# Nanobody mutations against a bacterial DNA alkylation repair enzyme

The target is a bacterial DNA alkylation repair enzyme, or possibly one domain of it. Its site is largely helical, with aromatic side chains among many charged ones.

Target sequence: MVDTTAPQIVGDYLYQHQEKLPLLFNYLHSSDLWERRIAIVATWTFIKHDEFAPTLKIAKLLLGDKHDLIHKAIGWMLREVYKKDANICKNFLRENYTQLPRTTLRYAIERMPESERLRYLKKEF

Starting nanobody: QVQLVESGGGLVQSGDSLRLSCTASGRTDLIIEMGWYRQAPGKRRELVADIDFFGFTNYADSVKGRFTISRDNTKDTVYLQMNSLKPEDTAVYYCNAFYYLDLENYWGKGTQVTVSS

Both chains are numbered sequentially, without an antibody numbering scheme. All structures and binding effects here are computed, not measured in a laboratory. Each candidate mutates the parent, the best nanobody so far, and is compared with it.

## D50R + F53R + L103V

What do two arginines in CDR2 and a smaller CDR3 residue do? They are predicted to destabilize the complex severely, leaving no reliable pose. In the parent, Asp50 pairs with target Arg111, which an arginine would probably repel. Phe53 rests on target Gln8 and Trp44, and Leu103 on target Arg37, Lys72, Ala73 and Trp76, so packing may suffer too.

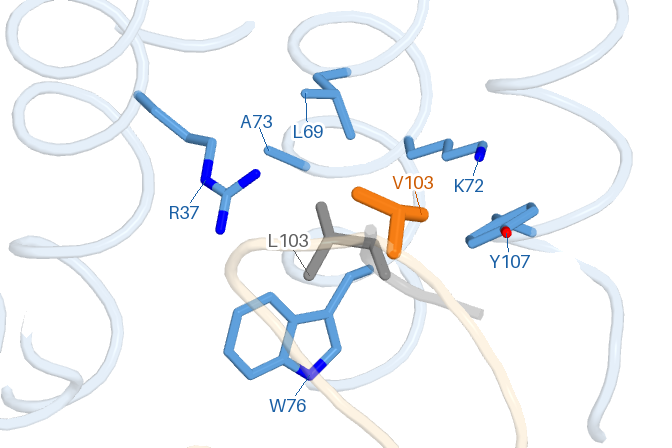
L103V overlaid on the parent's pose near target Lys72, Ala73 and Trp76, with the old side chain gray, the new one orange and target residues blue. In every panel, a dashed line is a polar contact in that particular model; the discussion ignores those that don't recur across predictions.

## F54D + F98I + L103R

How does the nanobody fare with three hydrophobic residues replaced? It scores far below the parent and cannot be placed with confidence. CDR2's Phe54 normally lies against target Trp44 and Lys48, and CDR3's Phe98 against target Trp76 and Tyr107. Both rings go, and Arg103 would bring positive charge near target Lys72.

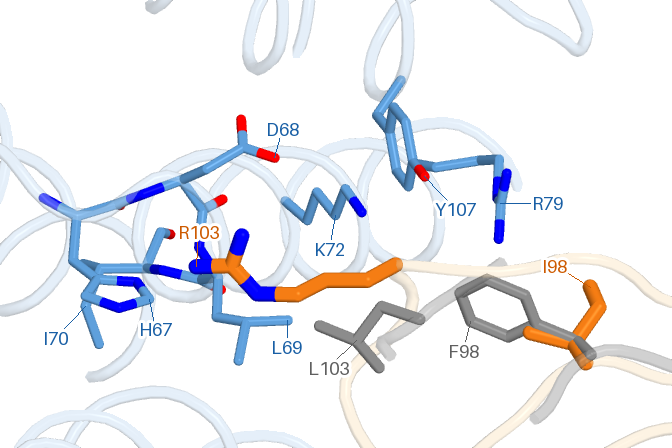
L103R and F98I overlaid on the parent's pose near target Leu69, Lys72 and Tyr107.

## L30G + F53Y + Y100Q

What follows from one mutation in each CDR? The modelled interface improves greatly, and this candidate becomes the parent. Gly30 gives up leucine's contact with target Thr4, while Tyr53 still packs against target Gln8 and Trp44. Gln100 keeps the backbone hydrogen bond to target Arg37 but leaves target Thr4 and Trp76. The nanobody's Glu33 also loses its salt bridge to target Arg111. These contacts, mostly losses, do not explain the gain.

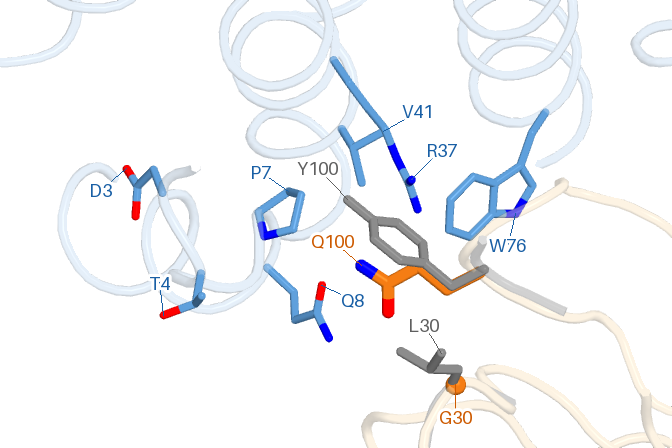
Y100Q and L30G beside target Thr4, Arg37 and Trp76.

## D52E + F56T + F98W

What about a longer acid, a threonine and a larger ring? The combination is predicted to be very harmful, and no dependable pose emerges. In the parent's CDR2, Asp52 touches target Trp44 and pairs with target Lys48, which Phe56 also contacts. Glutamate may overreach there, or tryptophan may crowd target Trp76 and Tyr107.

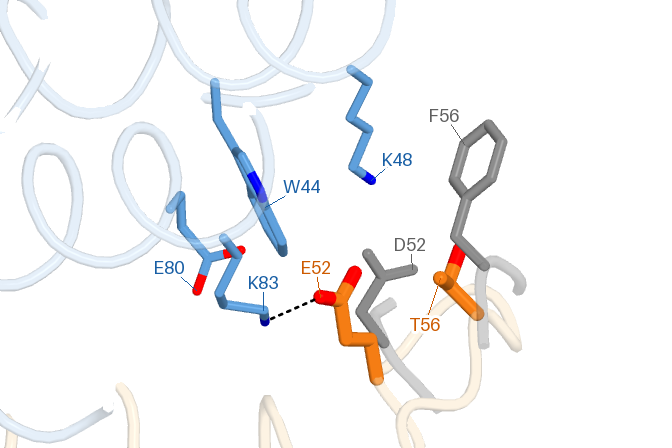
D52E and F56T with target Trp44, Lys48 and Glu80.

## E33Q + F56D

What happens when CDR1 loses an acid and CDR2 gains one? Affinity is expected to rise, and both mutations are carried forward. Glu33 pairs with target Lys83 but sits near the like charge of target Glu80; neutral Gln33 only grazes them. Asp56 keeps the packing against target Lys48 and adds a salt bridge. Relieved repulsion and the new charge pair could each contribute.

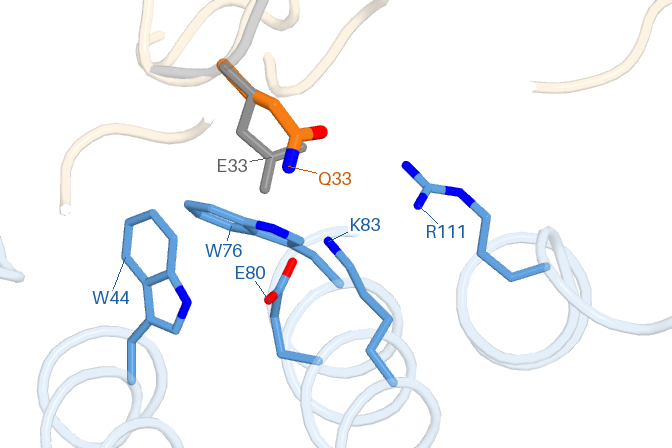
E33Q among target Glu80, Lys83 and Arg111.

## Q33D + Y53E

How do acids at positions 33 and 53 compare? They score far below the parent. Asp33 restores the salt bridge to target Lys83, along with the likely repulsion from target Glu80. Glu53 hydrogen-bonds to target Gln8 but gives up the ring's packing there and on target Trp44, probably a poor exchange.

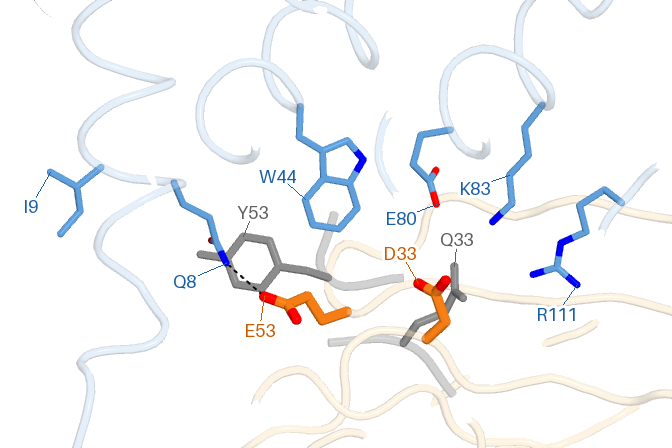
Q33D and Y53E with target Gln8, Trp44, Glu80 and Lys83.

## D52V + F54L + F98I

What is the effect of three aliphatic replacements? The modelled interface deteriorates sharply, with no trustworthy pose. Valine cannot form Asp52's salt bridge to target Lys48. Leucine and isoleucine stay hydrophobic but lack the flat faces that Phe54 and Phe98 present to target Trp44 and Trp76.

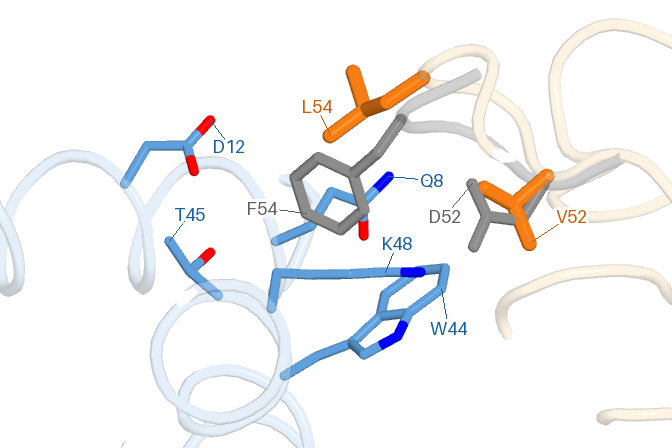
F54L and D52V overlaid on the parent's pose near target Trp44 and Lys48.

## F54E + D56T + E104Q

And if an acid enters at 54 while two others leave? This is expected to reduce affinity greatly, and the pose becomes uncertain. The parent's Asp56 and CDR3 Glu104 form salt bridges with target Lys48 and Lys72, respectively. Neutral replacements cannot, and Phe54's ring is lost from target Trp44 as well.

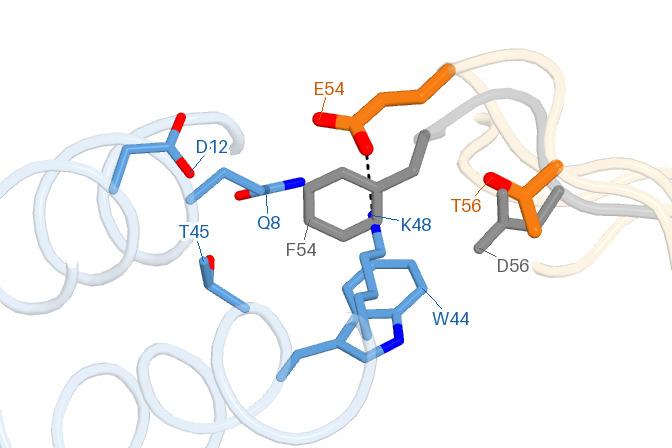
F54E and D56T near target Asp12, Trp44 and Lys48.

## D102F + L103W

What do two neighbouring aromatics do in CDR3? They are predicted to destabilize the complex strongly, without a convincing pose. The parent's Asp102 makes a backbone hydrogen bond to target Lys72. Leu103 nestles among target Leu69, Lys72, Ala73 and Trp76, its backbone bonded to target Tyr107. Bulky rings may not fit this arrangement.

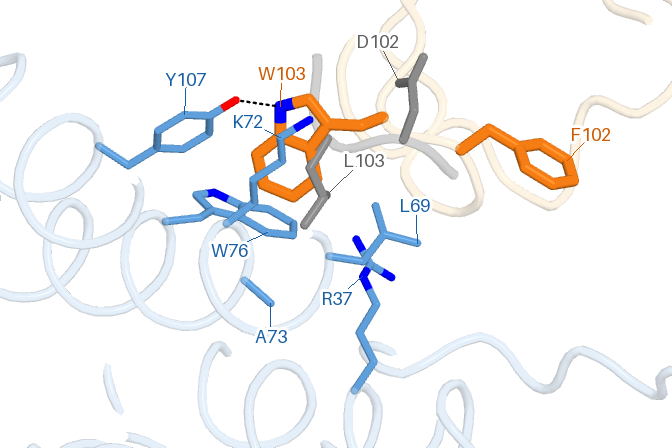
L103W and D102F near target Leu69, Lys72, Ala73 and Trp76.

## F98M + Q100M + L101Q

How does CDR3 respond to two methionines and a glutamine? The set is predicted to be harmless but no better, so the parent stays. Met98 keeps target Trp76 and loses Tyr107, while Gln101 loosens leucine's contact with target Trp34. Met100 adds packing on target Pro7, Arg37, Val41 and Trp76, which may offset those losses.

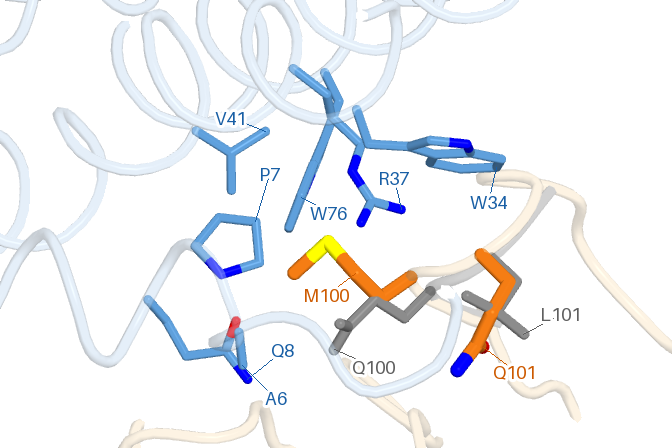
Q100M and L101Q with target Pro7, Trp34, Arg37 and Trp76.

## N58H + L103S + E104K

What comes of a histidine, a serine and a charge reversal? The candidate scores far below the parent. Ser103 gains a hydrogen bond to target Arg37 but no longer packs on target Leu69, Ala73 or Trp76. Lys104 forfeits the salt bridge to target Lys72. His58 in CDR2, like the asparagine before it, hardly reaches the target, so the CDR3 losses are the likelier cause.

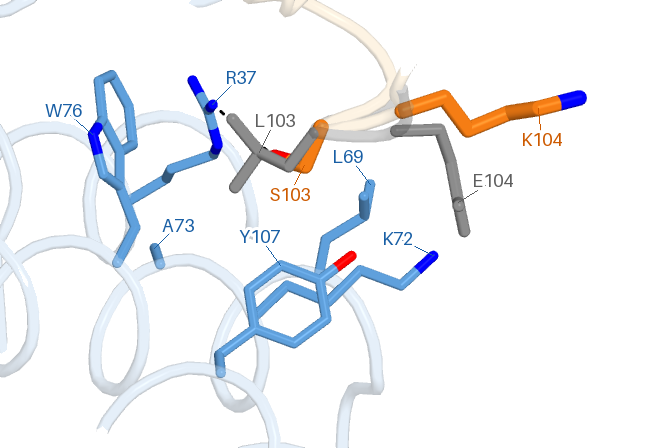
L103S and E104K near target Arg37, Lys72 and Trp76.

## I32N + F54Y + F98L

How do two more polar residues and a leucine perform? They are predicted to be harmful. Asn32 in CDR1 stays on target Trp76 and hydrogen-bonds to target Gln8. Tyr54 keeps phenylalanine's packing, extends it to target Thr45 and bonds to target Asp12. Leu98, however, loses target Tyr107, which the new bonds may not make up for.

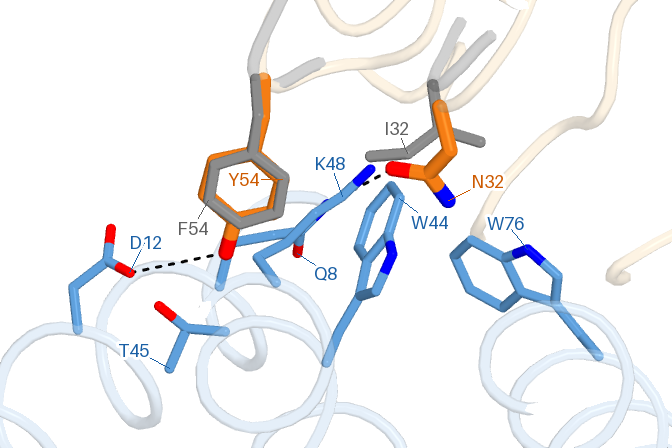
F54Y and I32N with target Gln8, Asp12, Trp44 and Trp76.

## D50E + F54E + L101N

What changes with two glutamates in CDR2 and an asparagine in CDR3? Predicted affinity is about the same, and the parent is retained. Glu50 pairs with target Lys83 as well as Arg111. Glu54 trades ring packing for a salt bridge to target Lys48, though near the like charge of target Asp12. Asn101 only brushes target Trp34. Phe54 thus seems replaceable in this combination.

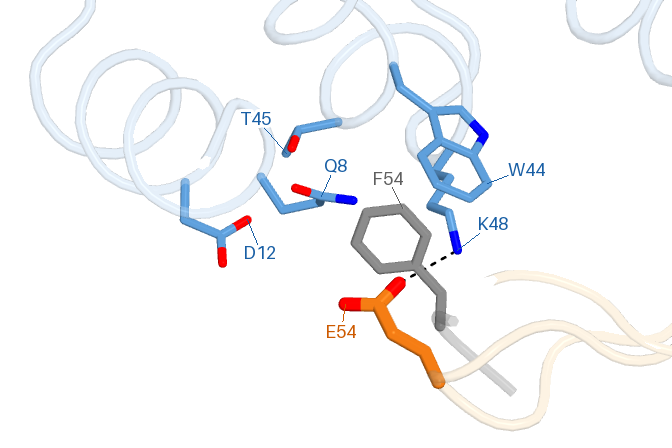
F54E between target Asp12, Trp44 and Lys48.

## F54Y + D56T + F98G

What if tyrosine at 54 accompanies threonine and glycine? The modelled interface deteriorates badly, and no pose is credible. Thr56 cannot make the salt bridge to target Lys48, and Gly98 has no side chain for target Trp76 and Tyr107. These losses seem likelier causes than the hydroxyl added at 54.

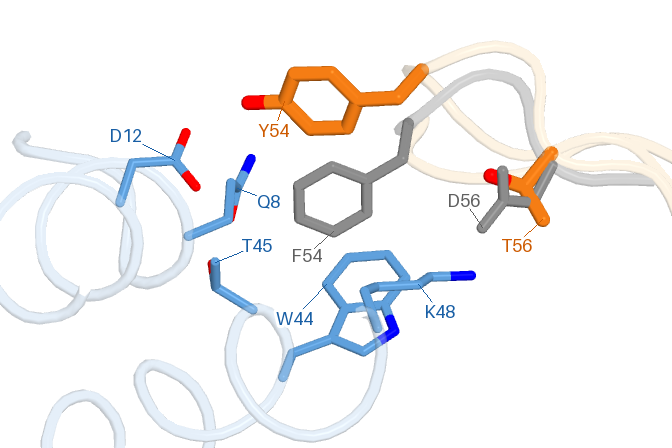
F54Y and D56T overlaid on the parent's pose near target Trp44 and Lys48.

## F54Q + F98L + D102E

How do glutamine, leucine and a lengthened acid fare? They are expected to reduce affinity sharply, leaving the pose unresolved. Gln54 offers neither a ring for target Trp44 nor a charge for target Lys48, and Phe98's ring goes too. Asp102 bonds to target Lys72 through the backbone, so glutamate's effect is hard to judge.

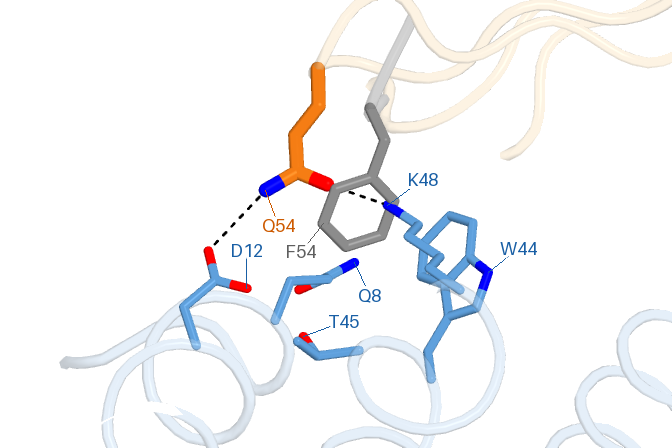
F54Q near target Trp44, Thr45 and Lys48.

## F98L + L101F

What happens when phenylalanine and leucine trade places in CDR3? The swap scores below the parent. Leu98 again holds target Trp76 but misses Tyr107, and Phe101 only skims target Trp34. Contact at 101 also fades in candidates that match the parent, which points tentatively to position 98.

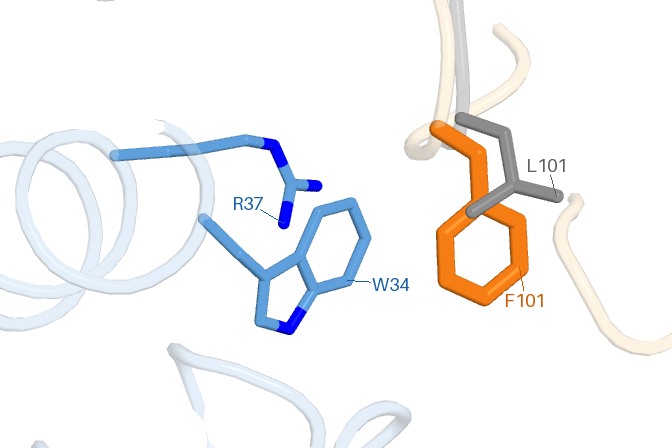
L101F beside target Trp34 and Arg37.

## Q33K + D56F + Q100G

What do a lysine, a restored phenylalanine and a glycine bring? They are predicted to be highly harmful, with no settled pose. Lys33 could attract target Glu80 but would also face target Lys83 and Arg111. Phe56 removes a salt bridge to target Lys48, and Gly100 may loosen the backbone that bonds to target Arg37.

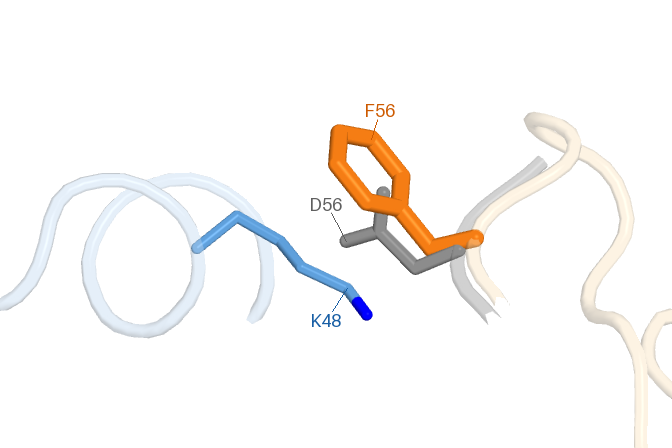
D56F overlaid on the parent's pose beside target Lys48.

## I32V + N58D + Y99T

What results from two smaller side chains and an added acid? They are predicted to stabilize the complex, and all are kept. Val32 touches target Trp44 as well as Trp76. Asp58 turns a marginal position into a salt bridge with target Arg111. Neither tyrosine nor threonine at 99 makes lasting contact, and Asp102's backbone bond to target Lys72 disappears. The new contacts plausibly explain the gain, though neither mutation is tested alone.

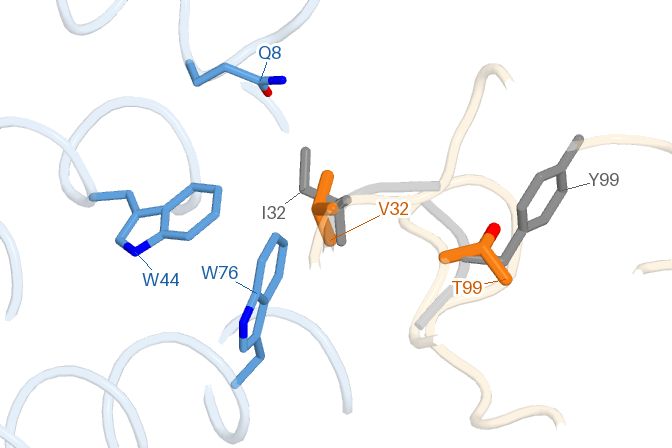
I32V and Y99T with target Gln8, Trp44 and Trp76.

## The resulting nanobody

The best design carries L30G + I32V + E33Q + F53Y + F56D + N58D + Y99T + Y100Q. It scores far above the start, with a confidently predicted interface.

Final sequence: QVQLVESGGGLVQSGDSLRLSCTASGRTDGIVQMGWYRQAPGKRRELVADIDYFGDTDYADSVKGRFTISRDNTKDTVYLQMNSLKPEDTAVYYCNAFTQLDLENYWGKGTQVTVSS

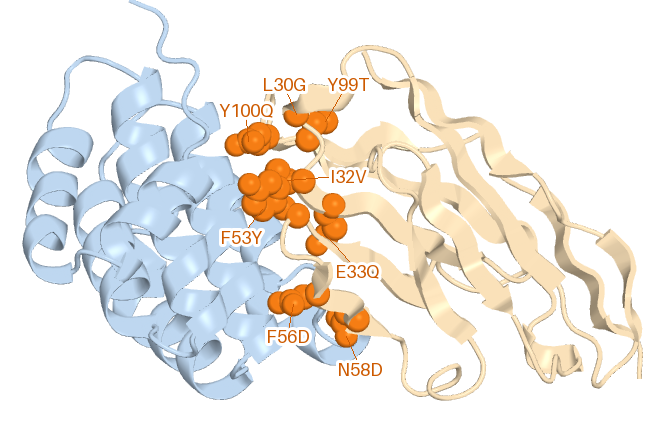
The whole final complex, with the target pale blue, the nanobody pale orange and side chains that differ from the start as orange spheres.

## What does this target want from a binder?

The predictions favor hydrophobic cover for the target's aromatic residues. Nanobody Val32, Tyr53 and Phe54 meet target Trp44, while Phe98 and Leu103 meet target Trp76, with Phe98 also reaching Tyr107. Backbone bonds from positions 100 and 103 hold target Arg37 and Tyr107.

Around this core they favor acids facing basic residues: Asp52 and Asp56 for target Lys48, Asp50 and Asp58 for target Arg111, and Glu104 for target Lys72. Position 33, amid mixed charges, appears to suit neutral glutamine, which ends up hydrogen-bonded to target Lys83. In the framework, Tyr37, Arg44 and Leu47 engage target Glu110, Glu114 and Arg111, respectively.

The predictions disfavor removing or reversing those acids, putting a charge in place of Tyr53, and replacing Leu103 or, in most combinations, Phe98. Positions 54, 100 and 101 tolerate some change. Because every candidate combines mutations, each single-position preference remains an inference.